# Designing an antibody Fv against a HipA N-terminal subdomain 1 domain-containing protein

Target, a HipA N-terminal subdomain 1 domain-containing protein: MRKAAVYSNQMLAGHLTENDDNTFTFVYDKEYLVSPGSDAISLTLPLRTEPYQNDTLFPFFFNMLSEGDNKAIQCRRLKIDENDFFGLLLATAGIDTIGAITVTKTT

Starting Fv, numbered sequentially along each chain: VH: QVQLVQSGAEVKKPGSSVKVSCKASGDIPSVSVYSWVRQAPGQGLEWMGGILLQLGTTNYAPKFQDTVTITADKSTNTVYMEMRSLRSEDTAVYYCASRQTDAEKNITSFPWGQGTLVTVSS VL: QSALTQPASVSGSPGQSITISCTGTSSDVEYLYEVSWYQQHPGKAPKLMIFDVSKRPSGVSNRFSGSKSGNTASLTISGLQVEDEADYYCSSRVQGTAHHVFGGGTKLTVL

The two are predicted to dock like this:
């Protein structure tokens, strides 16, 4: 099981978990939800209090990953399996991005 | 479509407490965040605190965290703000405001209550 | 003192564009988060015009727009109308918290 903190505009928005069965859970942080100005991180992940469950990495996070030649180069440089999408996400999305969403490993 | 209706005006003595209600009408959305905002006569807006209806999670501005308690009754869709140890400078109009999010329709609205005048005088 | 500084007043003529600024002046608002703008007519409750820097609630005219650069947020009203005469407040989330602060307010006069 691996867990990541998801930030929106440098505020903790929620947690993304890769479960032991290779399914995924995303849950919004309740302090994020109680802030009157917070918005959903994605149109596909509207604000709610219940966890989201998916058999694969949620499309929003998957779309943050590089593809094609860039993915191959990153995986070779970082020594990450090209099919380890969660590992690639943690290695590449932890810095401030153009989309204002960052993903940071919480070990 | 959600309307917020607040309890009526109150006159209090210094040192007493007041509890203002804010009742939402209409359908209850998937996320409802309520905020309490006050405005002293001739002054600007001051954010006091808020509550997430569904979970009861609260947050307060530091100035108010020792004297204000915000609660909710999910069964009646009502939020309360109680202020203790009232002083004359607490005379203000107290507003409730909300962010109402319908996750299925992906719609958010931001209704305000009509305000409740609380007068604190000896 | 408000942690968010707004001009006390601004004025404009019908049809013009005006901009109201909101600047963080303390360490709590050195970086502005979740900026909102509220319109308040005398004797009325405030109305949300802009949230999350630049987003408009349903039913708010596209004459109202919001932006941010550095520690300054701006509300711009284009095609100014007499009914736009009101007080305007900005708000920002305090860094590291879920609570908000308001600016001191700006009185808009339409001449």
């Amino acid at each position: 099981m691996r867990k990541a903190a998801v930030y929106s505009n440098q505020m903790l928005a929620g947690h993304l978990t890769e479960n032991d069965d290779n399914t995924f859970t995303f849950v919004y942080d309740k302090e994020y939800l109680v802030s009157p100005g917070s918005d959903a991180i994605s149109l596909t992940l509207p604000l709610r209090t219940e966890p989201y469950q998916n058999d694969t990495l949620f499309p929003f996070f998957f779309n943050m990953l590089s593809e094609g030649d860039n993915k191959a180069i990153q995986c070779r440089r970082l020594k990450i399996d090209e099919n380890d999408f969660f590992g690639l996400l943690l290695a590449t999305a932890g810095i401030d991005t153009i989309g204002a969403i960052t993903v940071t490993k919480t070990t | 479509q959600v309307q917020l209706v607040q309890s009526g005006a109150e006159v209090k003595k210094p040192g007493s407490s007041v509890k203002v209600s804010c009742k939402a009408s209409g359908d209850i959305p998937s996320v409802s965040v309520y905020s309490w905002v006050r405005q002293a006569p001739g002054q600007g807006l001051e954010w006091m605190g808020g509550i997430l209806l569904q979970l009861g999670t609260t947050n307060y501005a530091p100035k108010f965290q020792d004297t204000v308690t915000i609660t909710a009754d999910k069964s009646t869709n009502t939020v309360y703000m109680e202020m203790r140890s009232l002083r004359s400078e607490d005379t203000a109009v107290y507003y409730c405001a909300s962010r109402q999010t319908d996750a299925e329709k992906n719609i958010t609205s931001f209704p305000w209550g009509q305000g409740t005048l609380v007068t604190v005088s000896s | 003192q408000s942690a968010l500084t707004q001009p006390a007043s601004v004025s404009g003529s019908p049809g013009q564009s005006i901009t109201i600024s909101c600047t963080g002046t303390s360490s709590d608002v050195e970086y502005l988060y979740e900026v909102s703008w509220y319109q308040q007519h005398p004797g009325k409750a405030p109305k949300l015009m802009i949230f999350d820097v630049s987003k408009r609630p349903s039913g708010v005219s596209n004459r109202f727009s919001g932006s941010k650069s550095g520690n300054t947020a701006s509300l711009t009203i284009s095609g100014l109308q007499v009914e736009d005469e009101a007080d305007y407040y900005c708000s920002s989330r305090v860094q590291g918290t879920a609570h908000h602060v308001f600016g001191g307010g700006t009185k808009l006069t339409v001449l």

All structures and binding outcomes here are computed predictions, not measurements.

1. Q: What happens on changing heavy arginine 99 to proline and light lysine 55 to arginine? A: The variant comes out far behind in the prediction. Heavy Arg99 hydrogen-bonds to the backbone of target Leu33, Ser35, Pro36 and Ser38, while light Lys55 forms a salt bridge with target Asp39. Proline cannot donate those hydrogen bonds, making it the likelier culprit, but the replacements are not separated and the variant has no reliable placement.

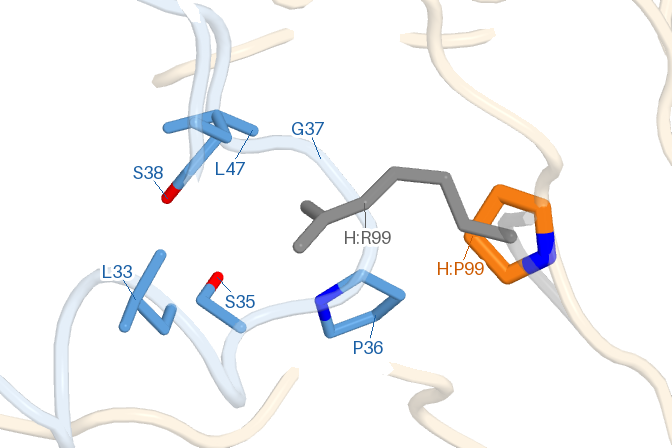
Heavy arginine 99 (gray) to proline (orange), overlaid on the parent's pose, with target Leu33, Ser35, Pro36 and Ser38 (blue). Dashes in these pictures mark polar contacts in a single prediction; the text goes by what most predictions agree on, which may be fewer bonds.

2. Q: How does heavy leucine 55 to asparagine fare? A: The modelled interface deteriorates sharply. This CDR-H2 leucine rests against target Thr49. Asparagine is similar in size but polar, so lost nonpolar packing may be why no convincing complex emerges.

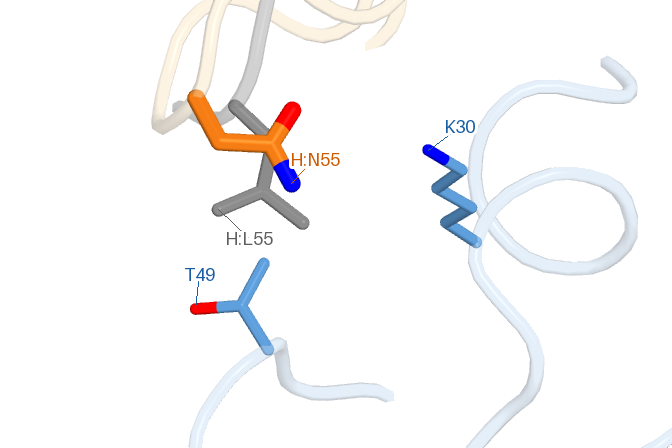
Heavy leucine 55 to asparagine, beside target Lys30 and Thr49.

3. Q: What about heavy leucine 55 to phenylalanine? A: It falls far behind in the prediction. Leucine's contact with target Thr49 gives way to an uncertain binding position. Phenylalanine is also nonpolar, which suggests that shape matters here too.

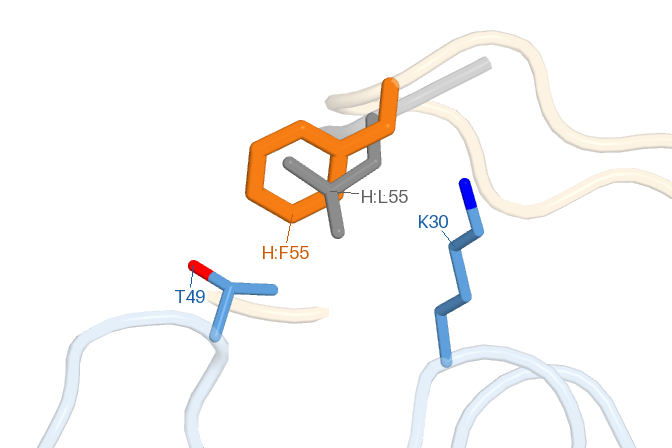
Heavy leucine 55 to phenylalanine, overlaid on the parent's pose near target Lys30 and Thr49.

4. Q: And heavy leucine 55 to phenylalanine with heavy threonine 57 to serine? A: The pair comes out far behind in the prediction. Heavy Thr57 lies against target Lys30 and Val34, and serine lacks its methyl group. The variant cannot be placed reliably, but neither can the one with phenylalanine alone, so serine's effect is unknown.

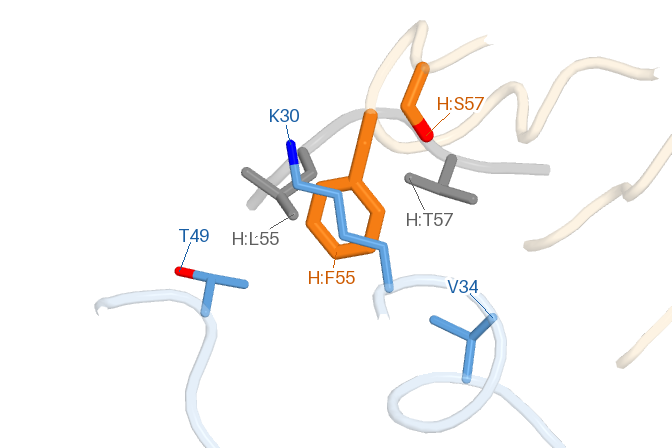
Heavy leucine 55 to phenylalanine and threonine 57 to serine, with target Lys30, Val34 and Thr49.

5. Q: What comes of heavy leucine 55 to asparagine plus heavy alanine 103 to aspartate? A: The modelled interface deteriorates greatly. Heavy Ala103, in CDR-H3, only grazes target Pro46 and Leu47, and the new contacts are too uncertain to read. Asparagine alone already causes a large setback, so this says little about aspartate.

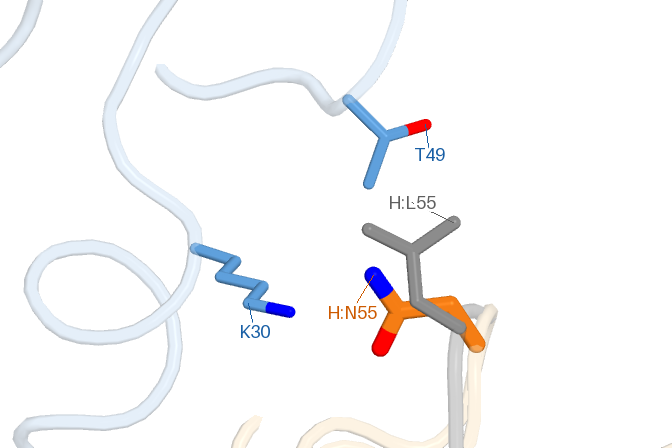
Heavy leucine 55 to asparagine, near target Lys30 and Thr49.

6. Q: How do heavy valine 33 to leucine and heavy alanine 103 to tyrosine do? A: They land far behind in the prediction. Heavy Val33, in CDR-H1, sits against target Val34. Both replacements add bulk and could crowd the interface, but without a trustworthy complex neither can be singled out.

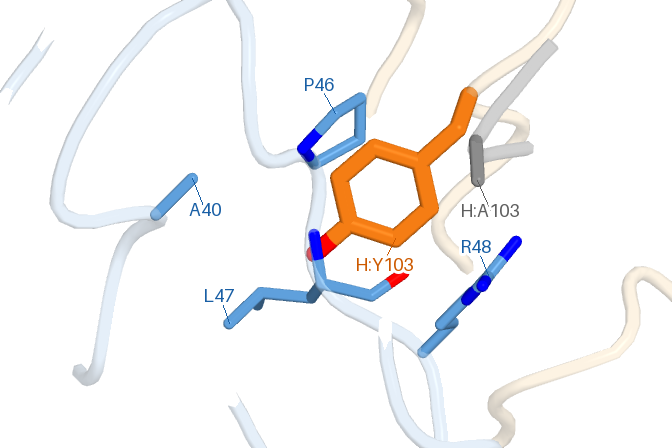
Heavy alanine 103 to tyrosine, overlaid on the parent's pose near target Pro46, Leu47 and Arg48.

7. Q: What follows from heavy leucine 52 to isoleucine and light alanine 98 to threonine? A: The modelled interface deteriorates severely. Heavy Leu52 contacts target Leu33 and Val34, and light Ala98 meets target Ser35. Both new side chains branch close to the backbone, which might spoil the fit, though the model offers no dependable arrangement to check.

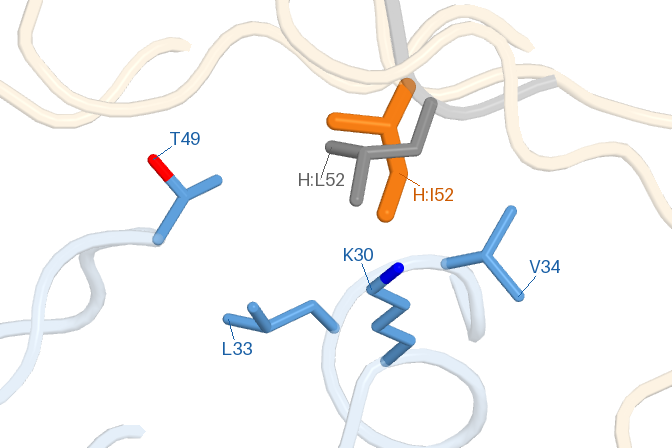
Heavy leucine 52 to isoleucine, beside target Leu33 and Val34.

8. Q: What does heavy leucine 52 to valine do? A: It puts the variant far behind in the prediction. Valine is shorter and may not reach the nonpolar patch of target Leu33 and Val34 that leucine covers. Its actual contacts remain unresolved.

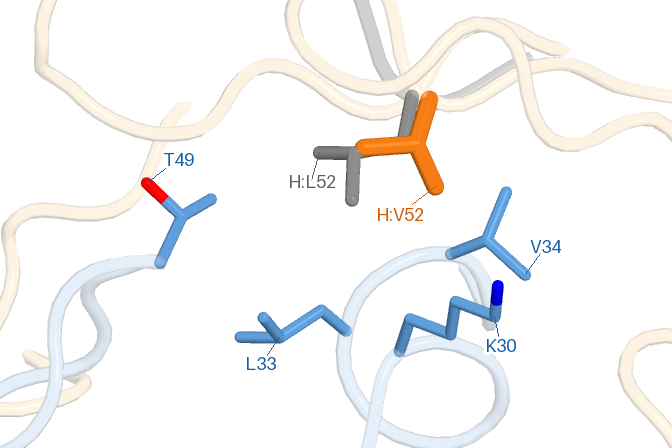
Heavy leucine 52 to valine, overlaid on the parent's pose at target Leu33 and Val34.

9. Q: How about heavy asparagine 106 to glycine? A: The variant comes out ahead in the prediction and becomes the parent. This CDR-H3 asparagine only brushes target Leu43, and glycine makes no lasting contact. Elsewhere, heavy Thr101 now meets target Leu47, light Ala98 meets target Glu31, and light Gln95 hydrogen-bonds to target Gln10, while heavy Arg99 loses its bond to target Pro36. Glycine's flexibility may let the loop settle differently.

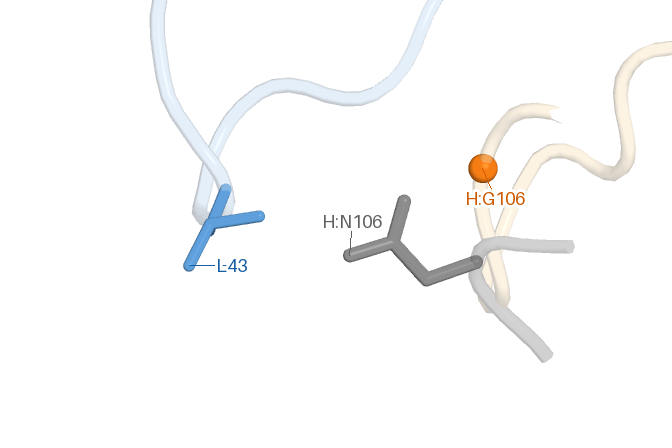
Heavy asparagine 106 to glycine, with target Leu43.

10. Q: What happens with heavy proline 29 to glycine and heavy glycine 50 to serine? A: The modelled interface improves, and both replacements are carried forward. Heavy position 29, in CDR-H1, has no consistent target contact before or after. Heavy Ser50 keeps glycine's faint touch on target Val34 and adds one on Pro36, while light Ala98 gains a backbone hydrogen bond to target Ser35. The benefit may be indirect, and neither replacement can take sole credit.

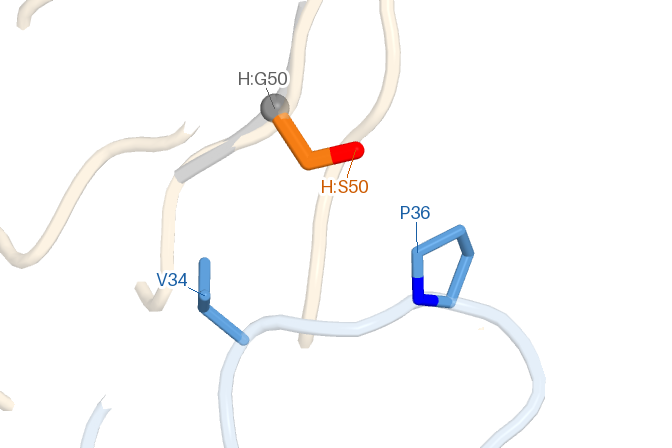
Heavy glycine 50 to serine, near target Val34 and Pro36.

11. Q: What is the effect of light glutamate 34 to asparagine? A: It comes out ahead in the prediction, giving a new parent. Both versions of this CDR-L1 residue lie against target Gly37. Light His100 gains a hydrogen bond to that glycine's backbone, while heavy Val31 loses contact with target Leu47. A shorter, neutral side chain may suit a target loop that carries the acidic Asp39.

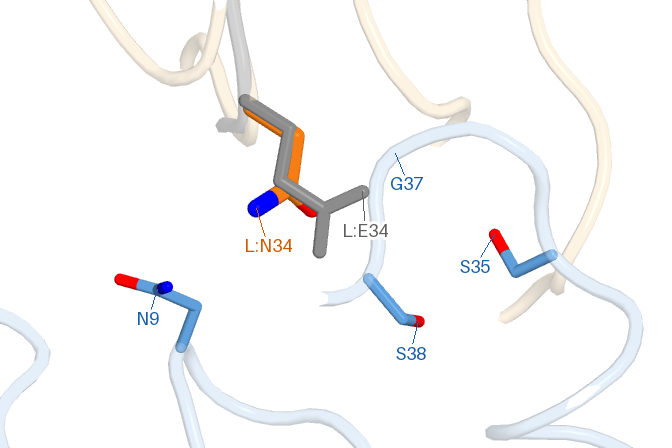
Light glutamate 34 to asparagine, among target Asn9, Ser35, Gly37 and Ser38.

12. Q: Where do heavy alanine 103 to tyrosine and heavy isoleucine 107 to histidine lead? A: The variant comes out about level in the prediction, so the parent stays. Tyrosine presses against target Pro46 and Arg48, where alanine only skims Pro46, but histidine gives up isoleucine's contact with target Asp39. Heavy Arg99 regains its bond to target Pro36, and heavy Thr101 loses target Leu47. The gains and losses plausibly cancel.

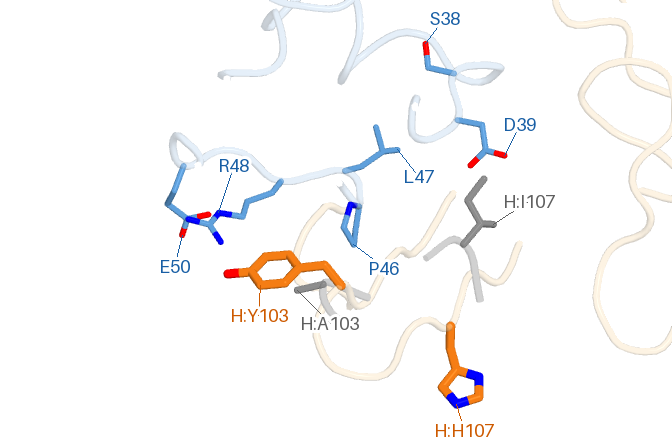
Heavy alanine 103 to tyrosine and isoleucine 107 to histidine, with target Asp39, Pro46 and Arg48.

13. Q: How does heavy threonine 58 to tryptophan fare? A: The modelled interface is essentially unchanged, and the parent is kept. Either side chain makes only glancing contact with target Glu31 and Val34, so the large ring apparently finds little to engage.

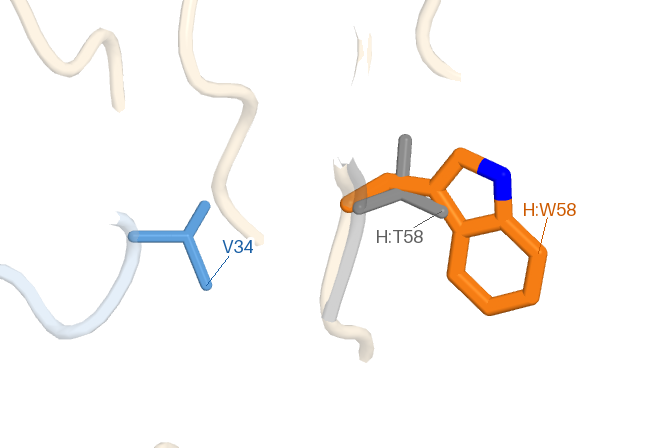
Heavy threonine 58 to tryptophan, near target Val34.

14. Q: What about heavy isoleucine 51 to leucine with heavy leucine 55 to tyrosine? A: Together they come out far behind in the prediction. Heavy position 51 still grazes target Val34, and tyrosine meets target Lys30 and Thr49 just as the parent's leucine does. The contacts do not explain the loss, though earlier variants cast suspicion on position 55.

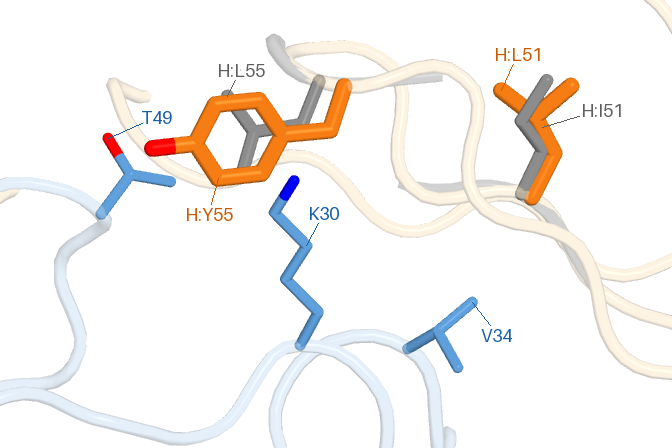
Heavy leucine 55 to tyrosine and isoleucine 51 to leucine, with target Lys30, Val34 and Thr49.

15. Q: What results from heavy leucine 52 to methionine and heavy isoleucine 107 to leucine? A: The modelled interface deteriorates. Methionine retains the contacts with target Leu33 and Val34, and the new leucine retains the one with target Asp39. With the same partners throughout, a subtler difference in fit at either position may be responsible.

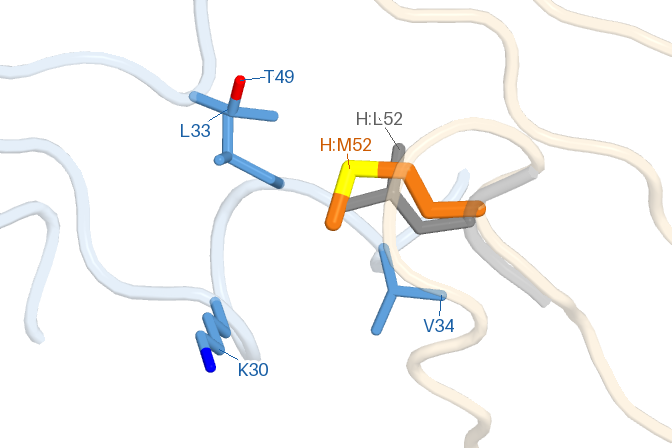
Heavy leucine 52 to methionine, beside target Leu33 and Val34.

16. Q: How does heavy leucine 52 to phenylalanine turn out? A: In the prediction it is far behind the parent. The rigid ring may be too bulky for leucine's place against target Leu33 and Val34, and the model finds no convincing way to seat the variant.

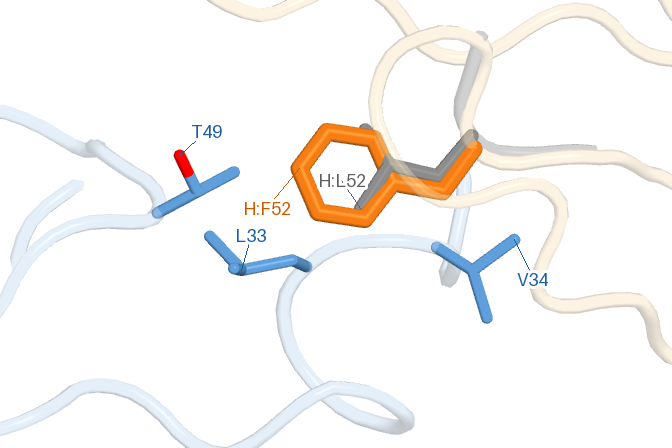
Heavy leucine 52 to phenylalanine, overlaid on the parent's pose at target Leu33, Val34 and Thr49.

17. Q: What happens with heavy leucine 52 to tyrosine? A: The modelled interface deteriorates sharply. No reliable arrangement replaces leucine's packing against target Leu33 and Val34. The similar result with phenylalanine points to the ring more than to the hydroxyl.

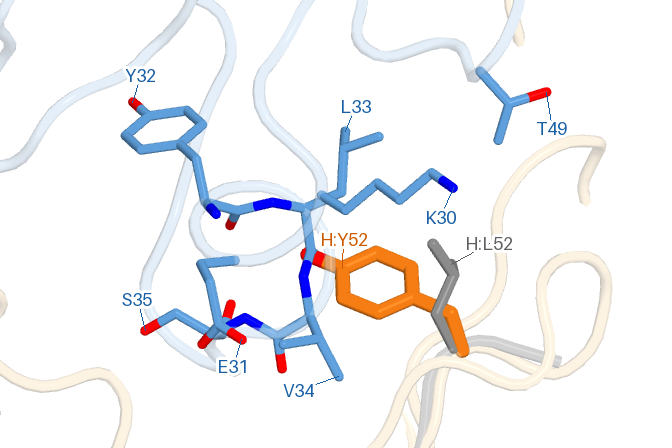
Heavy leucine 52 to tyrosine, overlaid on the parent's pose at target Lys30, Leu33 and Val34.

The best design overall is variant 11, far ahead of the start in the prediction, with a moderately confident modelled interface. It carries heavy proline 29 to glycine, heavy glycine 50 to serine, heavy asparagine 106 to glycine and light glutamate 34 to asparagine.

Final sequence: VH: QVQLVQSGAEVKKPGSSVKVSCKASGDIGSVSVYSWVRQAPGQGLEWMGSILLQLGTTNYAPKFQDTVTITADKSTNTVYMEMRSLRSEDTAVYYCASRQTDAEKGITSFPWGQGTLVTVSS VL: QSALTQPASVSGSPGQSITISCTGTSSDVEYLYNVSWYQQHPGKAPKLMIFDVSKRPSGVSNRFSGSKSGNTASLTISGLQVEDEADYYCSSRVQGTAHHVFGGGTKLTVL

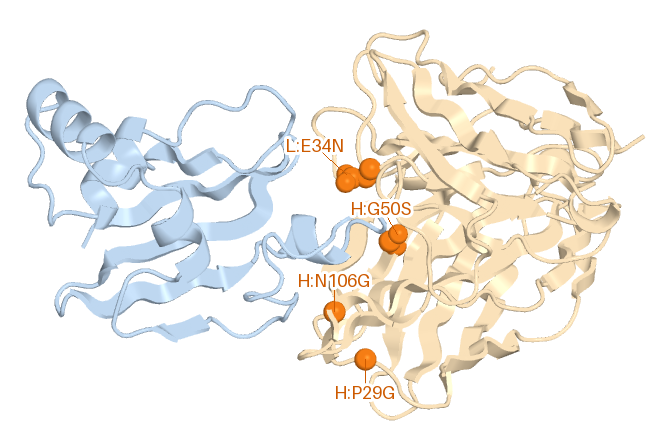
The final complex, with the target pale blue, the binder pale orange and side chains that differ from the start as orange spheres.

For this target, the predictions favor medium-sized aliphatic side chains around its Lys30, Leu33, Val34 and Thr49. Leucine is preferred at heavy positions 52 and 55, with heavy Val33 and Thr57 packing alongside. Every variant that replaces either leucine falls behind, so the choices to avoid are above all valine or an aromatic ring at 52, and asparagine or phenylalanine at 55.

Along the neighboring target loop, the best model uses polar partners. Heavy Arg99 donates hydrogen bonds to the backbone of target Leu33, Ser35 and Ser38, light His100 bonds to target Gly37, the backbone of light Ala98 bonds to target Ser35, and positively charged light Lys55 pairs with target Asp39. None of these is tested alone. At light position 34, neutral asparagine is favored over glutamate.

Beyond that core, the predictions favor glycine at heavy position 106 and the pairing of heavy Gly29 with Ser50, all small residues with little or no target contact. The pattern is to preserve the central leucines and hydrogen bond donors, and adjust the loops around them.